Side-chain swaps in a minibinder against a Rhizobacter ketosteroid isomerase-like protein

The starting design was a 66-residue, three-helix minibinder that lay with its second helix and the following loop against a ketosteroid isomerase-like protein from an unclassified Rhizobacter. All structures and effects described here were predicted by computation and assessed at the binding interface, not measured.

Target sequence: MTRTASETVRELVDRVTRLRNGDSSQVDALANLYAADARVTHPFHPEQASSATVGRASLRAHFAKLPQAGVPVSSSVADWKLHTTADPEVVIAEFRYEGSIDQRPLNTRCIFVVRVVDGLIVESRDYIDHLASARAYGVLPEVLARMSTAQE

Starting binder sequence: SLEEVDRLLHEVYREAAAQGPEEARAFGRAYAYGVASGPESNDETLALLRELRRKVRRAADDSDDS

The two are predicted to dock like this:
Amino acid sequence: MTRTASETVRELVDRVTRLRNGDSSQVDALANLYAADARVTHPFHPEQASSATVGRASLRAHFAKLPQAGVPVSSSVADWKLHTTADPEVVIAEFRYEGSIDQRPLNTRCIFVVRVVDGLIVESRDYIDHLASARAYGVLPEVLARMSTAQE
Amino acid sequence: SLEEVDRLLHEVYREAAAQGPEEARAFGRAYAYGVASGPESNDETLALLRELRRKVRRAADDSDDS
Repeated sequence: MTRTASETVRELVDRVTRLRNGDSSQVDALANLYAADARVTHPFHPEQASSATVGRASLRAHFAKLPQAGVPVSSSVADWKLHTTADPEVVIAEFRYEGSIDQRPLNTRCIFVVRVVDGLIVESRDYIDHLASARAYGVLPEVLARMSTAQE
Repeated sequence: SLEEVDRLLHEVYREAAAQGPEEARAFGRAYAYGVASGPESNDETLALLRELRRKVRRAADDSDDS
């Protein structure tokens, strides 16, 4: 019992921001925002849009790797807007991460479409501007090159 | 395992840092992008680190011109 869907999604984004800024103590708290069988996808990912992370344990492992990068990050959440939908379990959060990654400008817009049941995320589609993210990390040329050569 | 990921991450970081502080940071950014942008098993993360290690080593060889 139980925070609202809006509070849950805001807490997720705030804790991810703290984790990326170097607070590795956030890992368990982040994992516990998700249902045991939660499903997370990234539909706009330029290279792996069809992949899914399924389960709290898999999400915990993912979050555990983020602080290991050793890159100075100063990020915060800006321009937060929450939209309710006709389905009371589903909310849509618009926001952007802003700040810096290793002194490079960070400005990455996101839209998360999230289903929350009893204060736990059961499903999330994370629409992220991955190319803006790649530019912030300084790897955009490499990403574009892989996309240009990824022919069947 | 996460322990294997941590060990390899530090090994590659040391190799990049031997070339210079900017090389170490560039490696760190490439790793951070890779883990942030995808749901990865520990085995997939190890594969990413091995690929990045190859890039670090190629850069060292290219700069080693008598």

The binder's second helix reached from target Asp102 to the target helix bearing Tyr137, and its loop passed target His45. Residues from all three binder helices met the target stretch from Ala64 to Ala69. Every swap was made in the binder, and each variant was compared with the reference, the best design up to that point.

Aspartate in place of Asn42 was examined first, and predicted binding was unaffected. At the start of the third helix, a hydrogen bond to target Lys65 became a salt bridge. The cost of stripping water from the charges may have offset their attraction, and the swap was not kept.

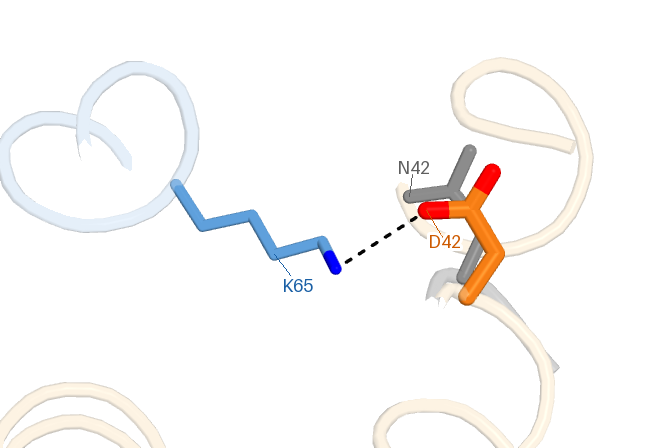
Aspartate (orange) in place of binder Asn42 (gray), with target Lys65 (blue). Throughout, dashed lines are the polar contacts of just the one model drawn; the text counts only contacts that most of the models share.

Predicted binding with phenylalanine in place of Arg29 was far worse than that of the reference. From the second helix, arginine had formed a salt bridge with target Asp102, hydrogen-bonded to the backbone of target Tyr137 and rested against target Val71 and Arg104. Phenylalanine could supply neither polar interaction, which may explain why the variant could not be placed reliably.

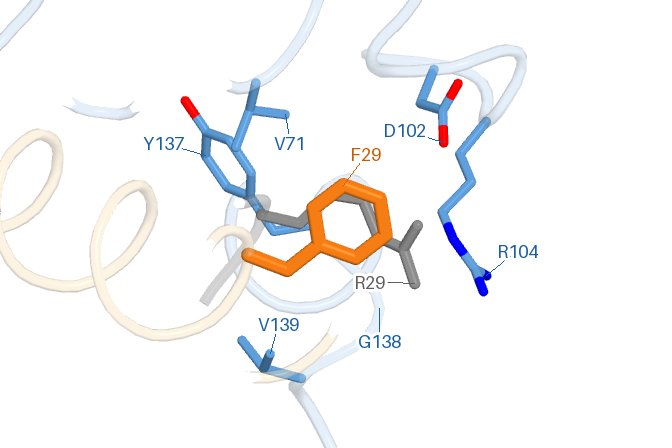
Phenylalanine in place of Arg29, with target Val71, Asp102, Arg104 and Tyr137.

Engineered into the reference, alanine in place of Ser41 greatly loosened modelled binding, leaving no dependable bound arrangement. This loop serine had bonded to target Lys65 through its backbone, which alanine shares, so the contact did not explain the loss. Its hydroxyl may have helped shape the loop.

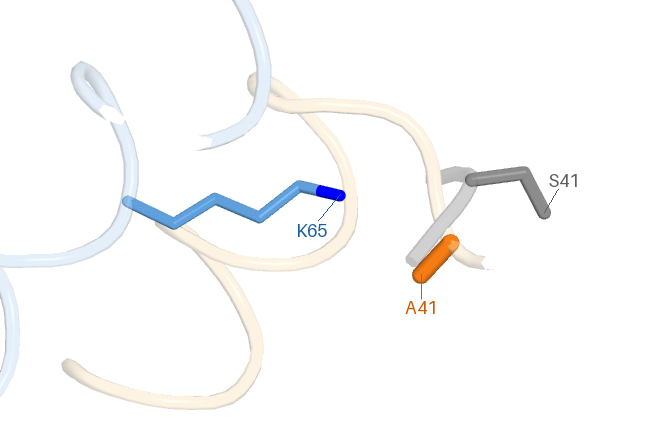
Alanine in place of Ser41, with target Lys65.

With alanine in place of Val5, the predicted interaction was essentially unaffected. Valine, in the first helix, had only grazed target Gln68, and alanine made no lasting contact. Binder Val35 gained a backbone hydrogen bond to target His62, while binder Leu2 and Glu40 lost contacts with target Lys65. Valine was retained.

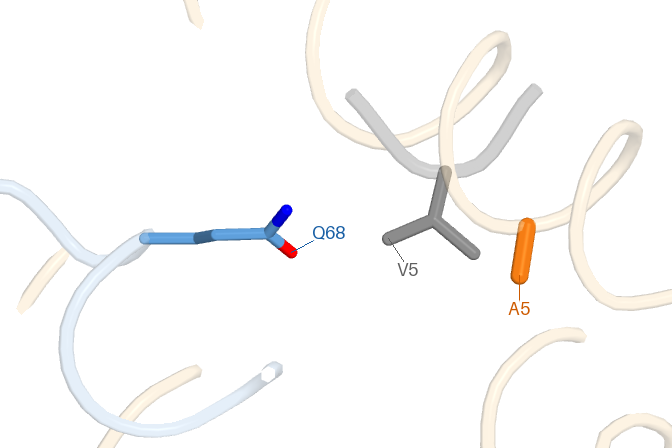
Alanine in place of Val5, with target Gln68.

Leucine in place of Tyr31 was examined next, and predicted binding was sharply diminished. Tyrosine had lain against target Ala69 from the second helix, whereas the variant yielded no trustworthy complex. Hydrophobic character alone seemed insufficient, and the ring's reach or flat shape may have mattered.

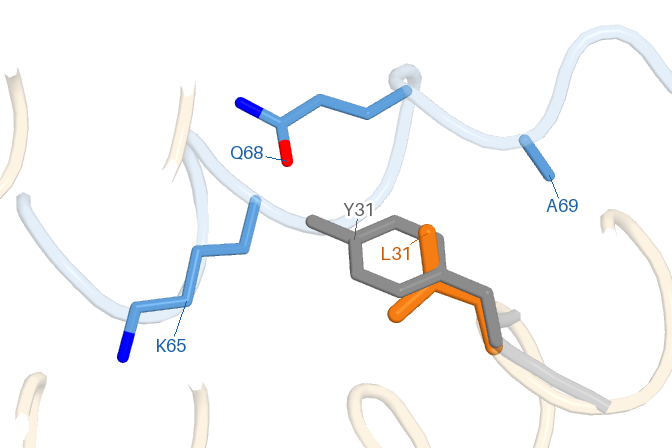
Leucine in place of Tyr31, with target Lys65, Gln68 and Ala69.

Computed binding with valine in place of Ser41 was far poorer than that of the reference. As with alanine, the binder's position became uncertain, so the backbone bond to target Lys65 could not be assessed. The shared result suggested a need for serine's hydroxyl or conformational preferences, beyond small size.

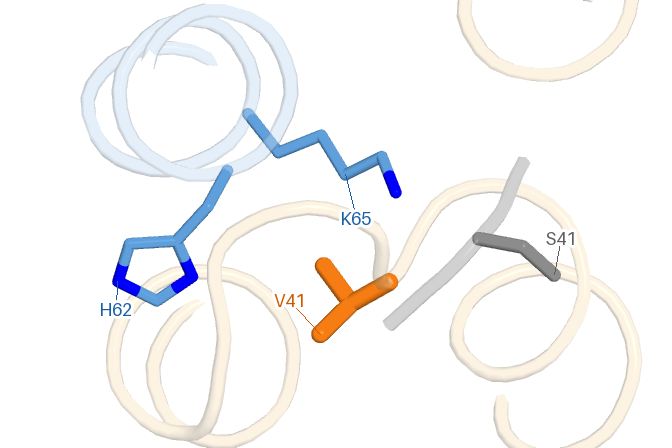
Valine in place of Ser41, with target His62 and Lys65.

Introduced into the reference, lysine in place of Arg29 loosened predicted binding. Lysine kept the salt bridge to target Asp102 but lost the hydrogen bond to the backbone of target Tyr137. It also stopped packing against target Arg104 while staying near that like charge. Together with the phenylalanine result, this implied that positive charge did part of the work and arginine's broad guanidinium group did more.

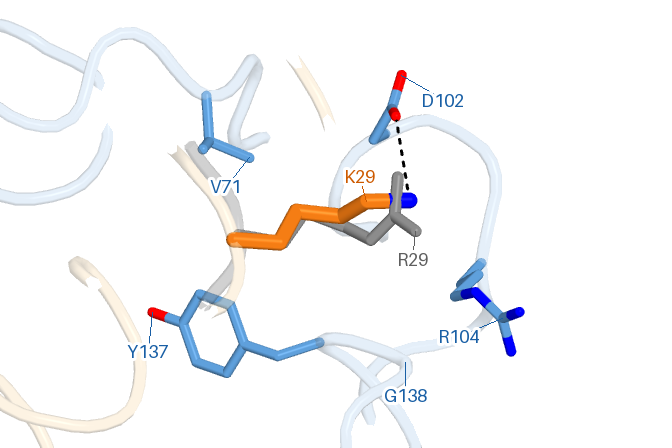
Lysine in place of Arg29, with target Val71, Asp102, Arg104 and Tyr137.

With arginine in place of Tyr33, interaction was predicted to be strongly disfavoured. This second-helix tyrosine had nestled among target Ser133, Ala134, Tyr137, Val139 and Val143. A flexible, charged side chain probably suited this largely nonpolar patch poorly, and no convincing binding mode emerged.

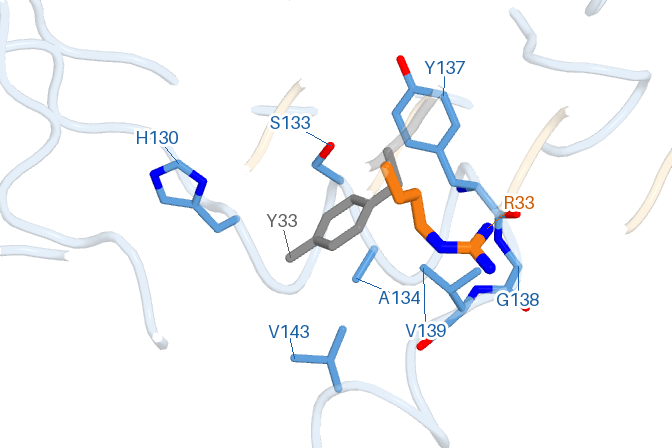
Arginine in place of Tyr33, with target Ser133, Ala134, Tyr137, Val139 and Val143.

When proline in place of Gly38 was examined, predicted binding was enhanced. The loop glycine had merely brushed target His45 and His62, whereas proline packed against target His42, His45 and Gln48. Target His62 gained a backbone hydrogen bond with binder Val35 and contact with binder Pro39, although Pro39 left target Ala52 and binder Ser37 kept only its backbone bond to target His45. The ring plausibly filled space and stiffened the loop. This variant became the reference.

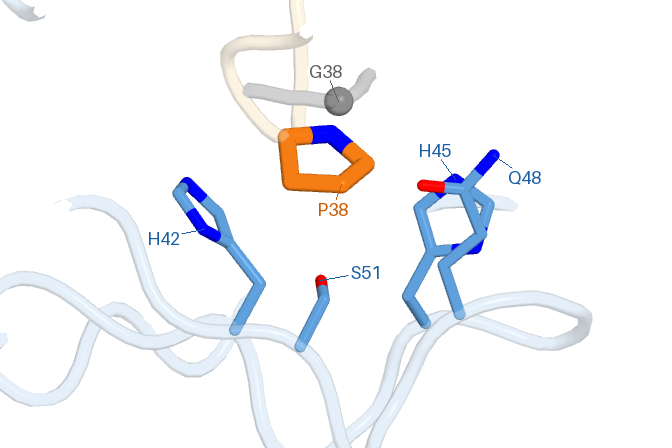
Proline in place of Gly38, with target His42, His45, Gln48 and Ser51.

Modelled binding with leucine in place of Val35 was worse than that of the new reference. Near the end of the second helix, packing against target Lys65 and Leu66 replaced the backbone hydrogen bond to target His62. Binder Ser37 likewise traded its backbone bond to target His45 for packing. The longer side chain may have displaced the loop, and a new salt bridge between binder Lys55 and target Glu142 did not compensate.

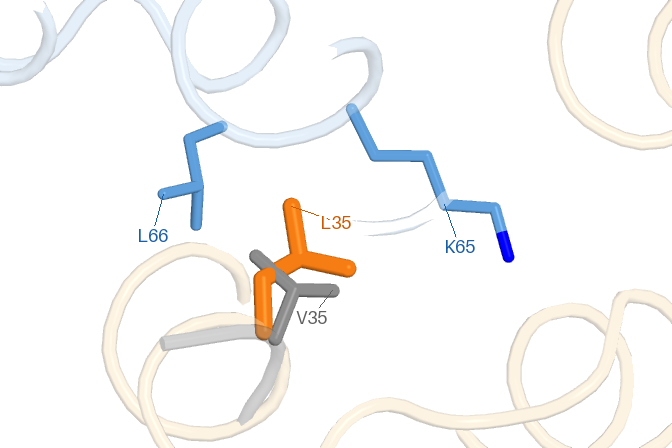
Leucine in place of Val35, with target Lys65 and Leu66.

Built into the reference, glycine in place of Ala32 severely weakened predicted binding. The alanine methyl group had rested on target Tyr137, and without it the binder had no well-defined placement. Glycine may have both removed that packing and destabilized the second helix.

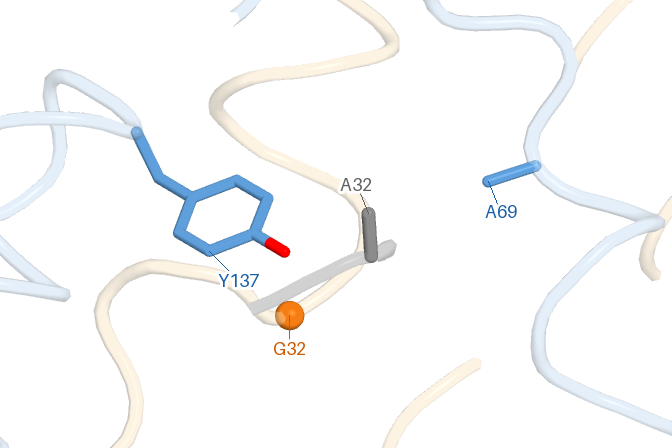
Glycine in place of Ala32, with target Ala69 and Tyr137.

With arginine in place of Ala30, the computed interaction was heavily disfavoured, and no reliable complex was obtained. Alanine had only skimmed target Val139, so lost contact hardly accounted for the result. There may have been too little room beside the second helix for a long, charged side chain.

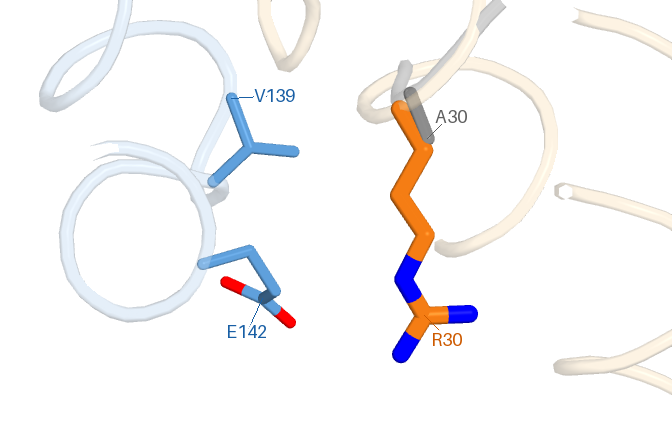
Arginine in place of Ala30, with target Val139 and Glu142.

Leucine in place of Glu40 was then examined, and it enhanced predicted binding. Either loop residue bonded to target Lys65 through its backbone, and the only other change was that binder Pro39 lost contact with target His42. The contacts therefore did not explain the gain. The variant, carrying Pro38 and Leu40, became the reference.

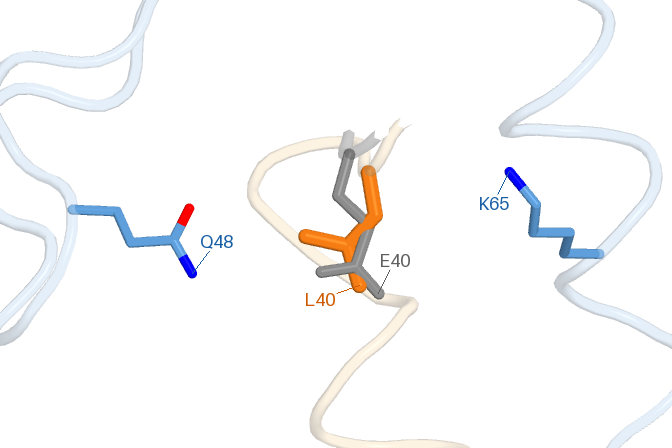
Leucine in place of Glu40, with target Gln48 and Lys65.

Predicted binding with glycine in place of Ala32, now alongside Leu40, was far worse than that of the reference. Removing the methyl group that met target Tyr137 again left the binder without a credible position, suggesting that the altered loop could not make up for a defect in the helix.

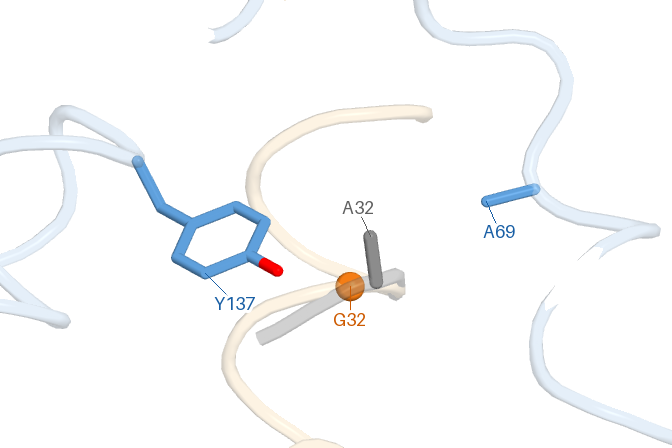
Glycine in place of Ala32, with target Ala69 and Tyr137.

Engineered into this reference, aspartate in place of Asn42 preserved modelled binding. As before, the hydrogen bond to target Lys65 became a salt bridge without evident benefit. A neutral partner appeared sufficient for that lysine, and asparagine stayed.

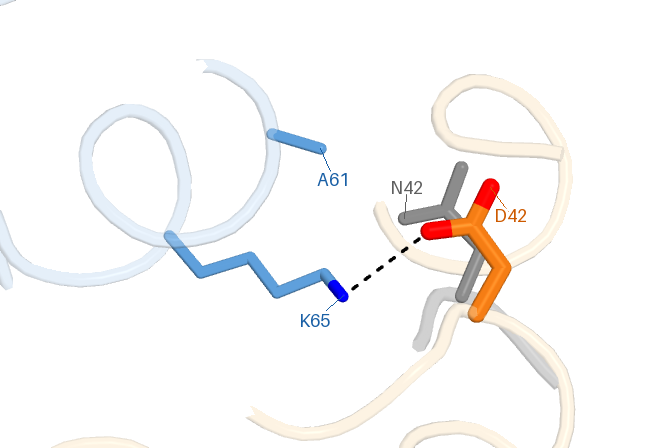
Aspartate in place of Asn42, with target Ala61 and Lys65.

With threonine in place of Asp6, the expected interaction was about the same. In the reference, this first-helix aspartate touched target Gln68 only lightly, whereas threonine hydrogen-bonded to it. Such a bond may have been worth little more than one to water, and the swap was not carried forward.

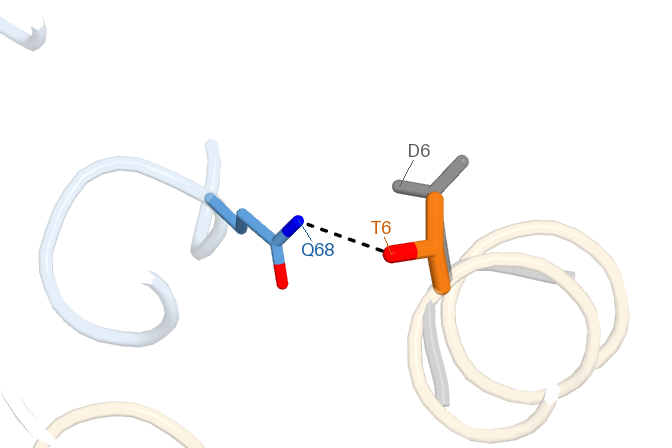
Threonine in place of Asp6, with target Gln68.

Glycine in place of Pro38 was examined as a reversal of the earlier swap, and predicted binding was diminished. Packing against target His42, His45 and Gln48 gave way to faint contact with target His42 and His62. Binder Val35 and Ser37 lost their backbone bonds to target His62 and His45, respectively, and new packing by binder Val35 and Pro39 did not make up the difference. This supported a role for proline in organizing the loop, and it was retained.

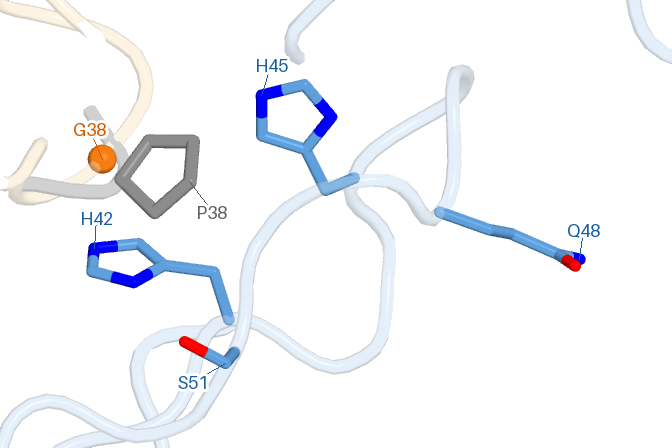
Glycine in place of Pro38, with target His42, His45, Gln48 and Ser51.

Computed binding with aspartate in place of Arg25 fell far below that of the reference. This second-helix arginine had lain against target Asp102 and formed a salt bridge with it. Aspartate presumably exchanged attraction for repulsion, and the bound arrangement could no longer be predicted with confidence.

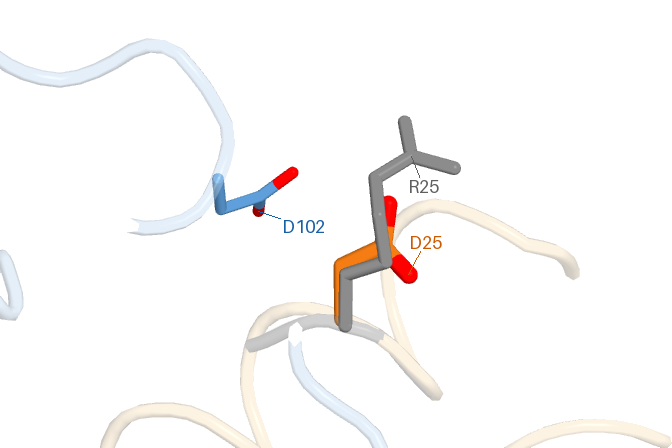
Aspartate in place of Arg25, with target Asp102.

Introduced into the reference, glutamine in place of Lys55 preserved predicted binding. The third-helix lysine had sat near the like charge of target Arg146, while glutamine made no persistent contact. Binder Leu9 also lost its packing against target Gln68. Any relief of repulsion was apparently small or offset, and lysine remained.

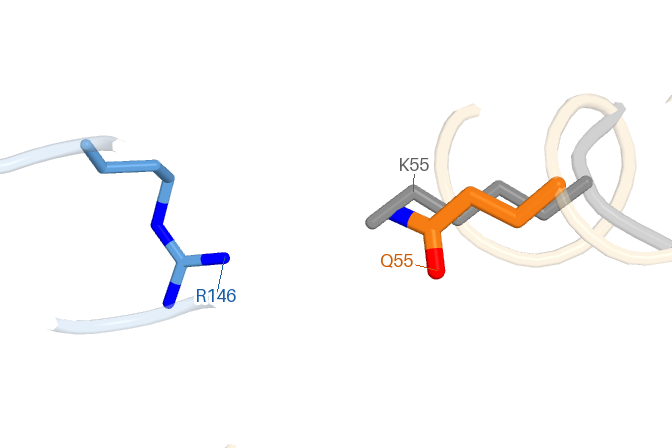
Glutamine in place of Lys55, with target Arg146.

The best design overall carried proline in place of Gly38 and leucine in place of Glu40. It was predicted to bind better than the starting design, and its interface was modelled with confidence.

Final binder sequence: SLEEVDRLLHEVYREAAAQGPEEARAFGRAYAYGVASPPLSNDETLALLRELRRKVRRAADDSDDS

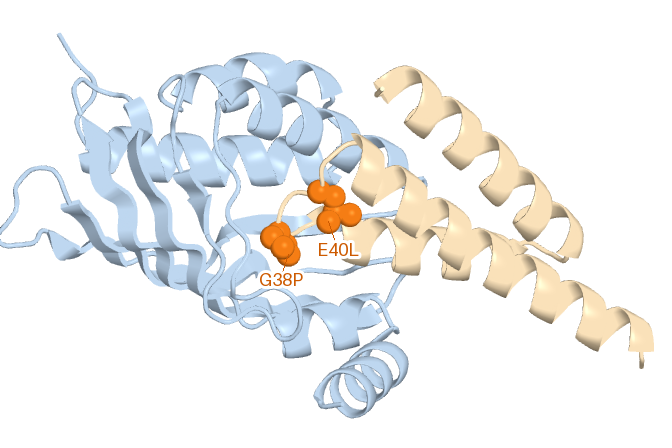
The final complex, with the target in pale blue, the binder in pale orange and the side chains of binder Pro38 and Leu40 as orange spheres.

Taken together, the predictions favoured a binder whose second helix offered Arg25 and Arg29 to target Asp102, with arginine preferred over lysine at position 29. On the same helix, they favoured aromatic Tyr31 against target Ala69, the methyl group of Ala32 against target Tyr137, and Tyr33 in the nonpolar patch around target Val139 and Val143. In and beside the loop, they favoured compact Val35, rigid Pro38 against the target histidines, Leu40 over glutamate, and small, polar Ser41. Either asparagine or aspartate at binder position 42 served target Lys65, and positions 5, 6 and 55 tolerated the swaps tried. The predictions argued against an acidic residue at binder position 25, phenylalanine at 29, long charged side chains at 30 or 33, leucine at 31 or 35, glycine at 32 or 38, and nonpolar replacements at 41.